Sequence changes in an antibody Fv against the DUF2147 domain-containing protein of Acinetobacter

The surface covered by the binder is mostly β-strand, with flexible loops along one edge. A greasy hollow lined by aromatic and aliphatic side chains lies within it, and acidic and basic residues surround the hollow. The target is the DUF2147 domain-containing protein from Acinetobacter, and the binder is an antibody Fv made of a VH and a VL domain. All structures and outcomes below are computed by a predictive model, and no experiment has tested them. Residues are numbered sequentially along each chain.

Target sequence: MKFKRILMGIISSTIACGVFAAPEWKIISKSDNGFIFFLDTNSVTNVSEVGYRQNKQFWVKELVVDDLEQDGLGVGDYRLNLLWINCSDDTFGGKAIAEYKKQKNGTFKHESYDSRSGYEVRMDPIIPGSVGESFVSHVCP
Starting binder: VH: EVQLVESGGGLVQPGGSLRLSCAASGFTLSGYAMSWVRQAPGKGLEWVSLIINEFFTSYADSVKGRFIISRDNSKNTLYLQMNSLRAEDTAVYYCARRGSGRAFDVWGQGTTVTVSS VL: DIQLTQSPSFLSASVGDRVTITCRASQGVGNLLAWYQQKPGKAPKLLIYGASNLQSGVPSRFSGSGSGTEFKLTISSLQPEDFATYYCQQPSIGKPPTFGQGTRLEIK

The predicted pose of the binder on its target:
Amino acid sequence: MKFKRILMGIISSTIACGVFAAPEWKIISKSDNGFIFFLDTNSVTNVSEVGYRQNKQFWVKELVVDDLEQDGLGVGDYRLNLLWINCSDDTFGGKAIAEYKKQKNGTFKHESYDSRSGYEVRMDPIIPGSVGESFVSHVCP
Amino acid sequence: EVQLVESGGGLVQPGGSLRLSCAASGFTLSGYAMSWVRQAPGKGLEWVSLIINEFFTSYADSVKGRFIISRDNSKNTLYLQMNSLRAEDTAVYYCARRGSGRAFDVWGQGTTVTVSS
Amino acid sequence: DIQLTQSPSFLSASVGDRVTITCRASQGVGNLLAWYQQKPGKAPKLLIYGASNLQSGVPSRFSGSGSGTEFKLTISSLQPEDFATYYCQQPSIGKPPTFGQGTRLEIK
Repeated sequence: MKFKRILMGIISSTIACGVFAAPEWKIISKSDNGFIFFLDTNSVTNVSEVGYRQNKQFWVKELVVDDLEQDGLGVGDYRLNLLWINCSDDTFGGKAIAEYKKQKNGTFKHESYDSRSGYEVRMDPIIPGSVGESFVSHVCP
Repeated sequence: EVQLVESGGGLVQPGGSLRLSCAASGFTLSGYAMSWVRQAPGKGLEWVSLIINEFFTSYADSVKGRFIISRDNSKNTLYLQMNSLRAEDTAVYYCARRGSGRAFDVWGQGTTVTVSS
Repeated sequence: DIQLTQSPSFLSASVGDRVTITCRASQGVGNLLAWYQQKPGKAPKLLIYGASNLQSGVPSRFSGSGSGTEFKLTISSLQPEDFATYYCQQPSIGKPPTFGQGTRLEIK
């Protein structure tokens, strides 16, 4: 349900404690395969779940900008990824993912959402030269 | 033109490990969600694992904790690391590309894994 | 997990026959359902995606219909090359993808 934080940010604006600011998307990487990755700099926080507090959590937008790749997504469609990162051992994993498809009227249709329990998040080593390395440099001290 | 070629199958003892490879050509693998699907002898298709992007992977309960899907974008190659193999893992393993409607629109020819003492 | 049950499990039919295979899902899947054909010793081949969309290069005698929990694959005029096993697949909304158990189609 943390995926709905962006949608809930507007609804929760009247609640002072625990309310996140509106997203502030910063371009942090551009891939050869037609994606631009954005970090929501206002979403970076420590994981509050007991047993996982060593991890940071943040939202990443994965925007399709070229029609070179056709994973059922076209230009203007995007994924939102909720990521965990462990800055001590340079591992990261996906906590949740959602897909949005651009509509003719300029709005976005929520197409899918998948999330997992903390114990199911696989924390894998960050591969040098990958987009994951860009997140370390922006999220980790 | 668009092609997937699996390799790395073979005979392995229970408890052993094996790494499967899937070489993609005619498209950029990292732009697609990719999957492993297996088929035991005389049986139906069973989904094994999916990698959507560099951040999000998922696994069938039967392999969770034992199998690791990954890819190397510089080699345009998908991998399946299989650990703690069991007899019930014996199957032909296919790699598949996810396309429109989240359906698997490109498949390799498969590589055979046999787990036997 | 979403279970897919195909019926019939086995079907024998003649060239020229109209054939229908049914796939039932244990939960609603909207329109996200795919159909595959697999011939002995070969990889599966995508026929239909999104319940009713014909994949490029697939003969027009194949069609798909249905939504929610009940889906059908229809071959309007069976050809000798249609001897195969057919699988439905739901490609997940928040759950692992799953396949039906298969329907083996033999030509009389």

In the starting model, VH does most of the work. F55 in CDR-H2 fills the hollow formed by target F37, N81, L83, F92, V131 and F135, and its backbone pairs with that of target G94. Beside it, F56 lies against target G94, A96, I97, D114 and R116, while N53 hydrogen-bonds to target E62 and N81. In CDR-H1, S30 bonds to target N33. In CDR-H3, R98 and R102 form salt bridges with acidic target residues. Each design below alters the template, meaning the best binder so far, which at first is this one.

The complex formed by the target and the binder bearing VH F55→L and VH T57→E, both in CDR-H2, is likely looser than with the template, which stays in place. L55 still touches target N81, L83, F92 and F135, but loses F37, V131 and the backbone pairing with G94. E57 keeps the backbone bond to target R116 and adds a salt bridge with R122, though it also sits near the like-charged D124. Leucine probably fills the hollow less fully than the aromatic ring, but the separate effects of the two changes are unknown.

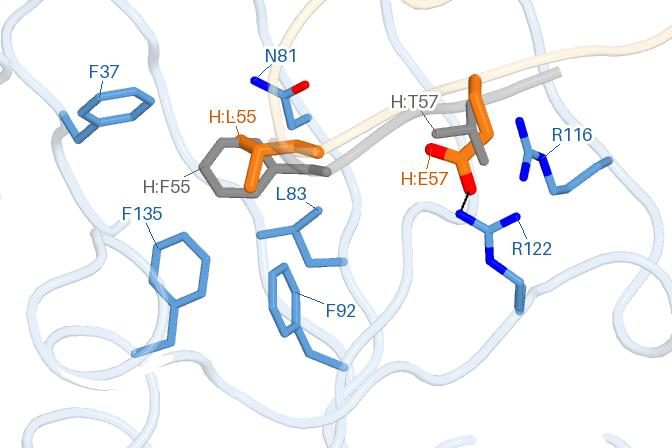
Close-up of VH F55→L and T57→E, with the old side chains gray, the new ones orange and target residues including F37, L83, F92 and R122 blue. Dashes in these pictures mark polar contacts in a single prediction; the text follows the consensus of the predictions, so the two can differ.

Binding to the target, given VH S100→R in CDR-H3 and VL G94→L in CDR-L3, is predicted to rise, and this binder becomes the template. S100 and VL G94 make only marginal contact beforehand. R100 now forms a salt bridge with target E69, and VL L94 covers target I97, S112, Y113 and D114. Some contacts are lost nearby, including the R102 bond to target S112. Added charge pairing and added greasy contact may both help; the pair does not show which matters more.

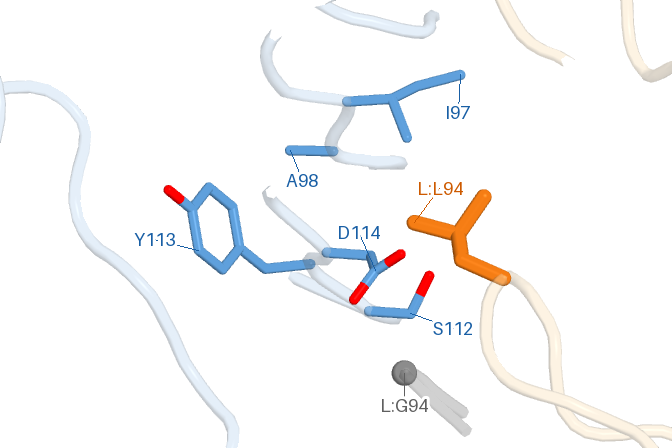
Close-up of VL G94→L, with the old binder laid onto the new pose, near target I97, A98, S112, Y113 and D114.

When VH F55→V and VL L94→Q are applied together, contact with the target should weaken greatly, so the template is kept. The model settles on no reliable placement for this binder, and the new contacts cannot be described. Valine is smaller than phenylalanine and has no ring, and glutamine swaps a greasy side chain for a polar one. Either could contribute to the loss.

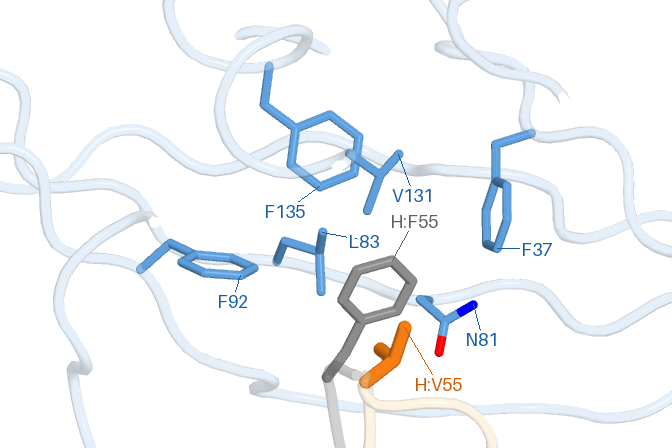
Close-up of VH F55→V, laid onto the earlier design's pose, near target F37, N81, L83, F92, V131 and F135.

The complex formed by the target and the binder bearing VH F55→T alone is likely far looser than with the template, which remains. Again there is no dependable pose from which to read contacts. Because this is a single change, the predicted loss belongs to position 55. Threonine is small and partly polar, a poor substitute for an aromatic ring in a greasy hollow.

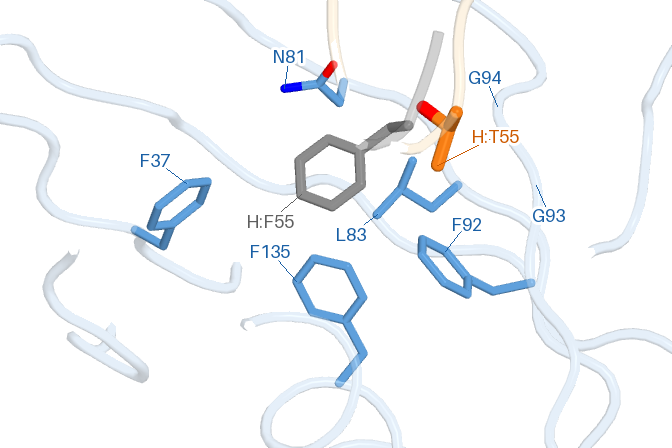
Close-up of VH F55→T near target F37, N81, L83, F92, G93, G94 and F135.

Binding to the target, given VH I52→F in CDR-H2 and VH R98→K in CDR-H3, is predicted to drop sharply, and the template stands. F52 keeps its contact with target R79 and reaches I97 as well. K98, however, retains only marginal contact with target D71, where R98 has a salt bridge and a backbone pairing. The binder also shifts, and F55 loses its backbone bond to target G94. The larger ring at 52 may crowd the interface, but the contacts cannot divide the loss between the two changes.

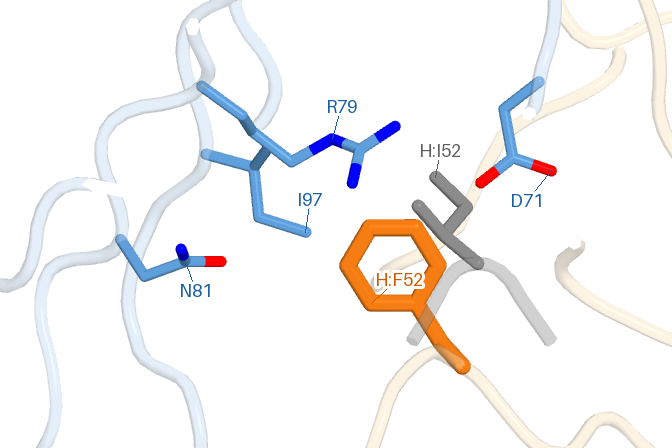
Close-up of VH I52→F near target D71, R79, N81 and I97.

When VH G31→R is applied in CDR-H1, contact with the target should strengthen, and this binder is the new template. G31 has no side chain to offer and lies loosely near target N33, F35 and Q70. R31 forms salt bridges with target D66 and D71, hydrogen-bonds to the backbone of N33 and D66, and lies against F35 and E69. Neighboring Y32 also gains a bond to target E69. A positive charge plausibly suits this acidic loop.

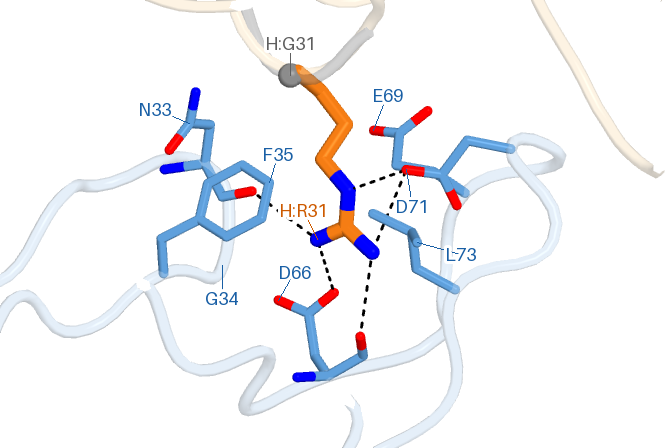
Close-up of VH G31→R near target N33, G34, F35, D66, E69, D71 and L73.

The complex formed by the target and the binder bearing VH R102→F in CDR-H3 is likely looser than with the template, which is retained. R102 holds target E99 by a salt bridge, whereas F102 rests against target E111 and S112. Y32 also loses its contacts with target E69. Phenylalanine cannot replace the lost charge pairing, which probably accounts for part of the decline.

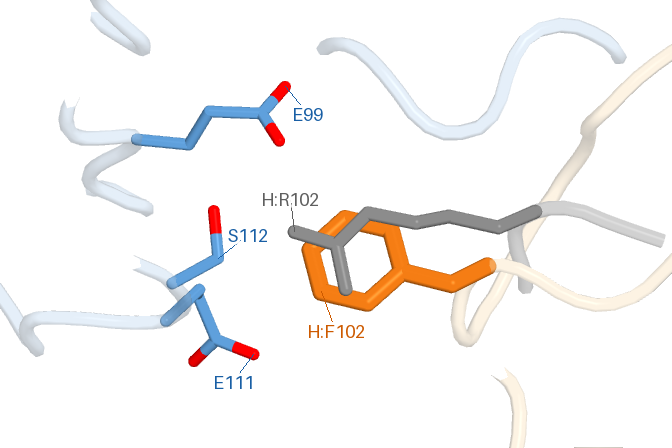
Close-up of VH R102→F near target E99, E111 and S112.

Binding to the target, given VH R100→P in CDR-H3, is predicted to stay level, so the template does not change. In this template R100 lies against target Q70 and G72 and no longer forms its salt bridge with E69. P100 moves to target D71. T28 gains hydrogen bonds to target E69, while K64 loses its salt bridge with E120. With no charge pairing to forfeit at 100, the exchange may cost little.

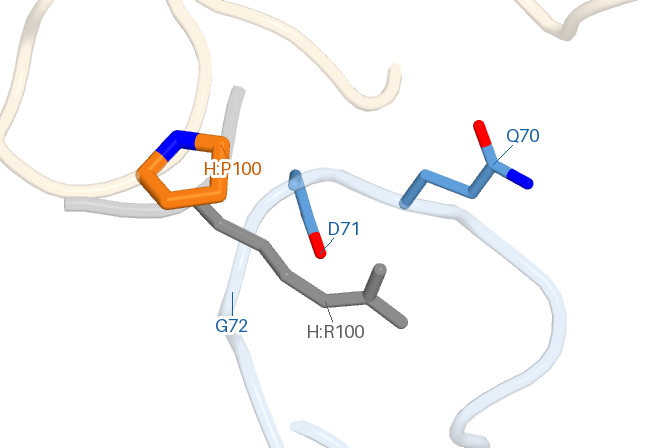
Close-up of VH R100→P near target Q70, D71 and G72.

When VH R31→H and VH F55→N are applied together, contact with the target should weaken greatly, and the template is kept. The modelled placement is too uncertain to show what either new side chain touches. Asparagine puts a small polar group where the greasy hollow holds a ring, and histidine is shorter than arginine and less reliably charged. The pair leaves their shares unresolved.

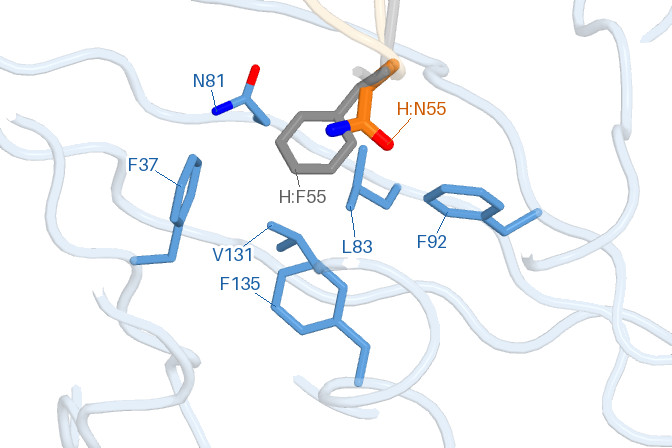
Close-up of VH F55→N, laid onto the earlier design's pose, near target F37, N81, L83, F92, V131 and F135.

The complex formed by the target and the binder bearing VH S30→A and VH F55→G is likely far looser than with the template, which stays. A30 keeps its backbone bond to target N33 but loses the side-chain bond. G55 keeps the backbone pairing with target G94 but gives up every contact in the hollow. The binder shifts, and R31 loses several of its contacts. Glycine has no side chain to fill the space, a likely contributor, though S30→A may add to the loss.

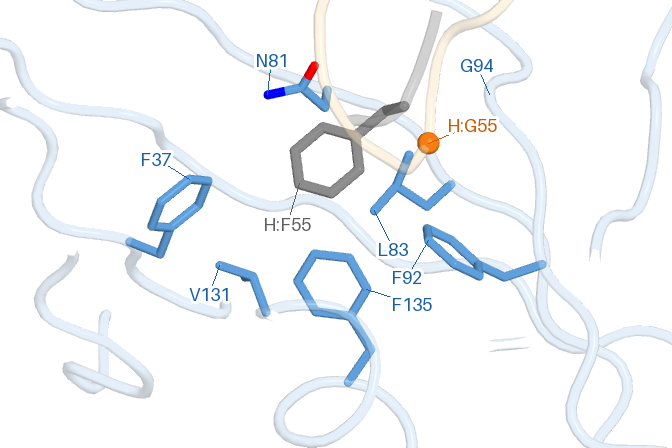
Close-up of VH F55→G near target F37, N81, L83, F92, G94, V131 and F135.

Binding to the target, given VH Y32→F in CDR-H1, is predicted to stay level, and the template is unchanged. F32 loses the hydrogen bonds that Y32 makes to target E69 and to the backbone of Q70, yet it still lies against E69, Q70 and D71. The ring seems to matter more here than its hydroxyl.

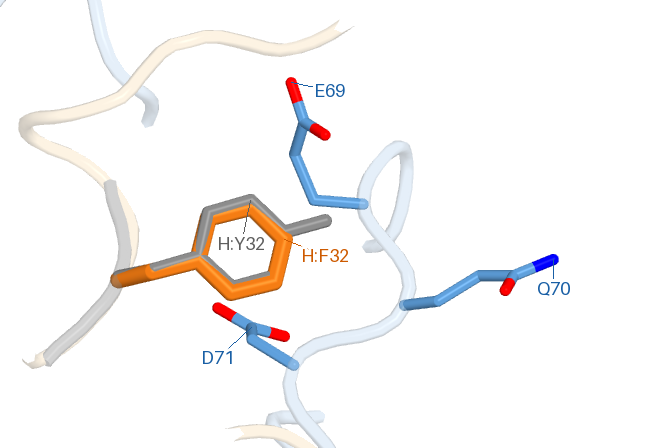
Close-up of VH Y32→F near target E69, Q70 and D71.

When VH F56→Y in CDR-H2 and VH R102→Y in CDR-H3 are applied, contact with the target should strengthen, and this binder becomes the template. Y56 keeps F56's contacts with target G94, A96 and I97, and adds hydrogen bonds to D114, R116 and the backbone of S115. Y102 replaces the salt bridge to target E99 with a hydrogen bond. The hydroxyl at 56 may suit this mixed greasy and polar patch, but the gain belongs to the pair.

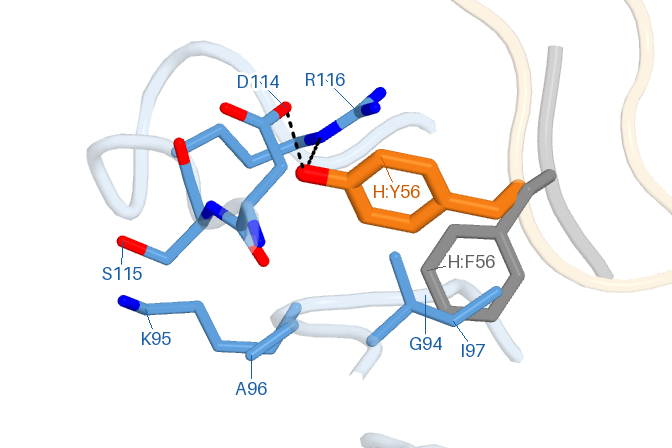
Close-up of VH F56→Y near target G94, K95, A96, I97, D114, S115 and R116.

The complex formed by the target and the binder bearing VH Y32→W and VH I52→V is likely looser than with the template, which remains. V52 keeps both of its target contacts, R79 and I97. W32 touches only Q70, without Y32's contacts to E69 and D71, and R31 loses its hold on F35 and E69. The larger tryptophan may fit less well, although the smaller valine could also contribute.

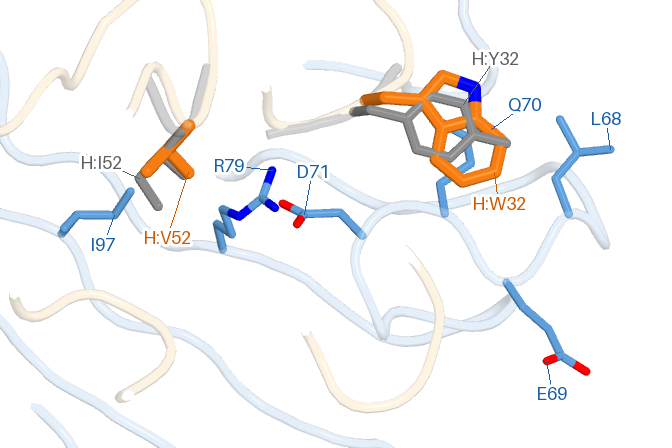
Close-up of VH Y32→W and I52→V near target L68, E69, Q70, D71, R79 and I97.

Binding to the target, given VH Y32→F and VH Y56→E, is predicted to drop sharply, so the template stands. No trustworthy pose emerges. Y32→F alone is predicted to be neutral in the previous template, which points toward Y56→E without proving it. Glutamate lacks the aromatic ring and would bring negative charge near target D114.

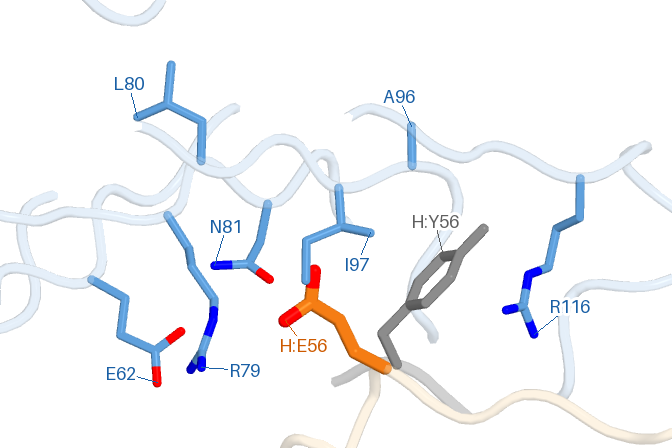
Close-up of VH Y56→E, laid onto the earlier design's pose, near target E62, R79, L80, N81, A96, I97 and R116.

When VH R97→Y and VH Y102→D are applied in CDR-H3, contact with the target should weaken greatly, and the template is kept. R97 makes little contact with the target to begin with, while Y102 hydrogen-bonds to E99. The new arrangement is not resolved with confidence. Aspartate could repel the like-charged E99, but the part played by R97→Y is unknown.

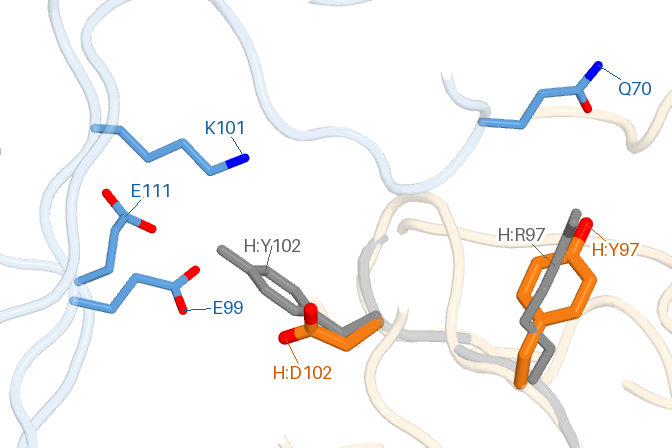
Close-up of VH R97→Y and Y102→D, laid onto the earlier design's pose, near target Q70, E99, K101 and E111.

The complex formed by the target and the binder bearing VH R31→Y is likely looser than with the template, which is retained. Y31 lies against target N33, G34, L68 and Q70, but the salt bridges to D66 and D71 disappear. S30 also loses its bonds to N33. R98 and R100 form new salt bridges with D71 and E69, apparently without making up the difference. Uncharged tyrosine cannot pair with the acidic residues as arginine does.

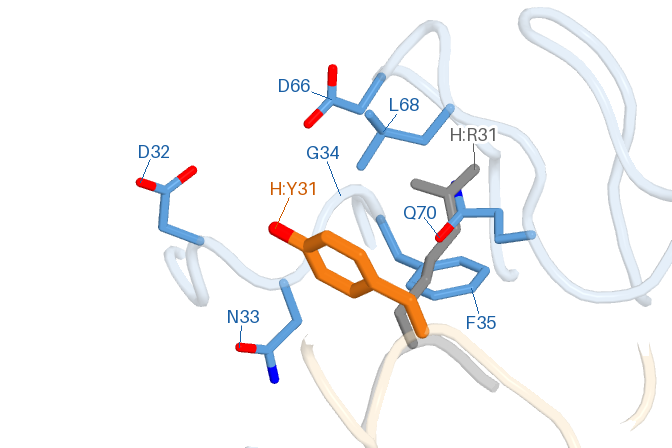
Close-up of VH R31→Y near target D32, N33, G34, F35, D66, L68 and Q70.

Binding to the target, given VH I52→E, is predicted to drop sharply, and the template is unchanged. I52 lies against target R79 and I97; E52 has no steady target contact, and the whole binder adopts a different pose. Glutamate might be expected to attract R79, but it is a poor match for greasy I97. The contacts do not fully explain so large a loss.

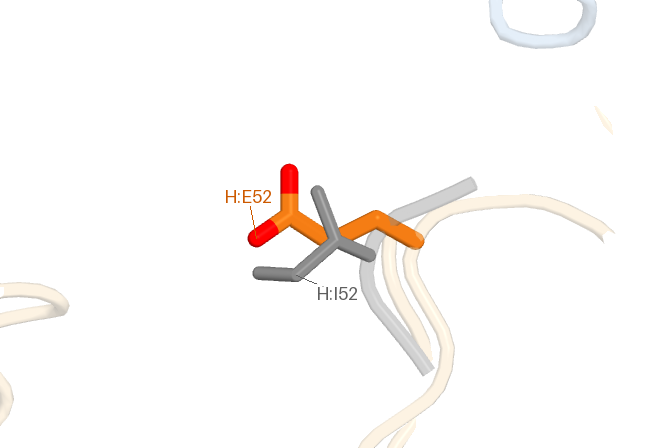
Close-up of VH I52→E, with the old binder laid onto the new pose and no target residue close enough to be drawn.

The best binder overall is therefore the template holding VH G31→R, F56→Y, S100→R and R102→Y together with VL G94→L. It is predicted to bind far better than the starting binder, with a confidently modelled interface.

Best binder: VH: EVQLVESGGGLVQPGGSLRLSCAASGFTLSRYAMSWVRQAPGKGLEWVSLIINEFYTSYADSVKGRFIISRDNSKNTLYLQMNSLRAEDTAVYYCARRGRGYAFDVWGQGTTVTVSS VL: DIQLTQSPSFLSASVGDRVTITCRASQGVGNLLAWYQQKPGKAPKLLIYGASNLQSGVPSRFSGSGSGTEFKLTISSLQPEDFATYYCQQPSILKPPTFGQGTRLEIK

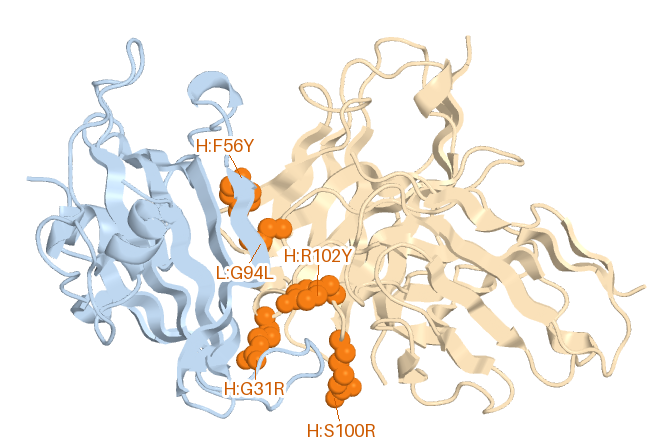
The whole final complex, with the target pale blue, the binder pale orange and the side chains that differ from the start shown as orange spheres.

The predictions favor a binder that fills the target's greasy hollow and answers the charges around it. VH position 55 carries the center and calls for phenylalanine: leucine, valine, threonine, asparagine and glycine all fare worse, though only threonine is tested alone. Position 52 favors isoleucine. Glutamate alone is strongly disfavored there, while phenylalanine and valine appear only in losing pairs. At 56, tyrosine suits the mixed patch around target I97, D114 and R116, with its benefit seen alongside R102→Y; glutamate is best avoided.

Around the hollow, arginine at VH 31 answers target D66 and D71, and tyrosine is a weaker substitute. Position 32 wants an aromatic ring of moderate size, with or without the hydroxyl. Position 102 appears to need a polar link to target E99: arginine and tyrosine provide one, phenylalanine does not, and aspartate risks repulsion. Position 100 tolerates both arginine and proline. In VL, leucine at 94 adds greasy contact near target I97 and Y113, although its own contribution is never isolated. Above all, the predictions advise against shrinking the ring at VH 55 or placing a negative charge at VH 52.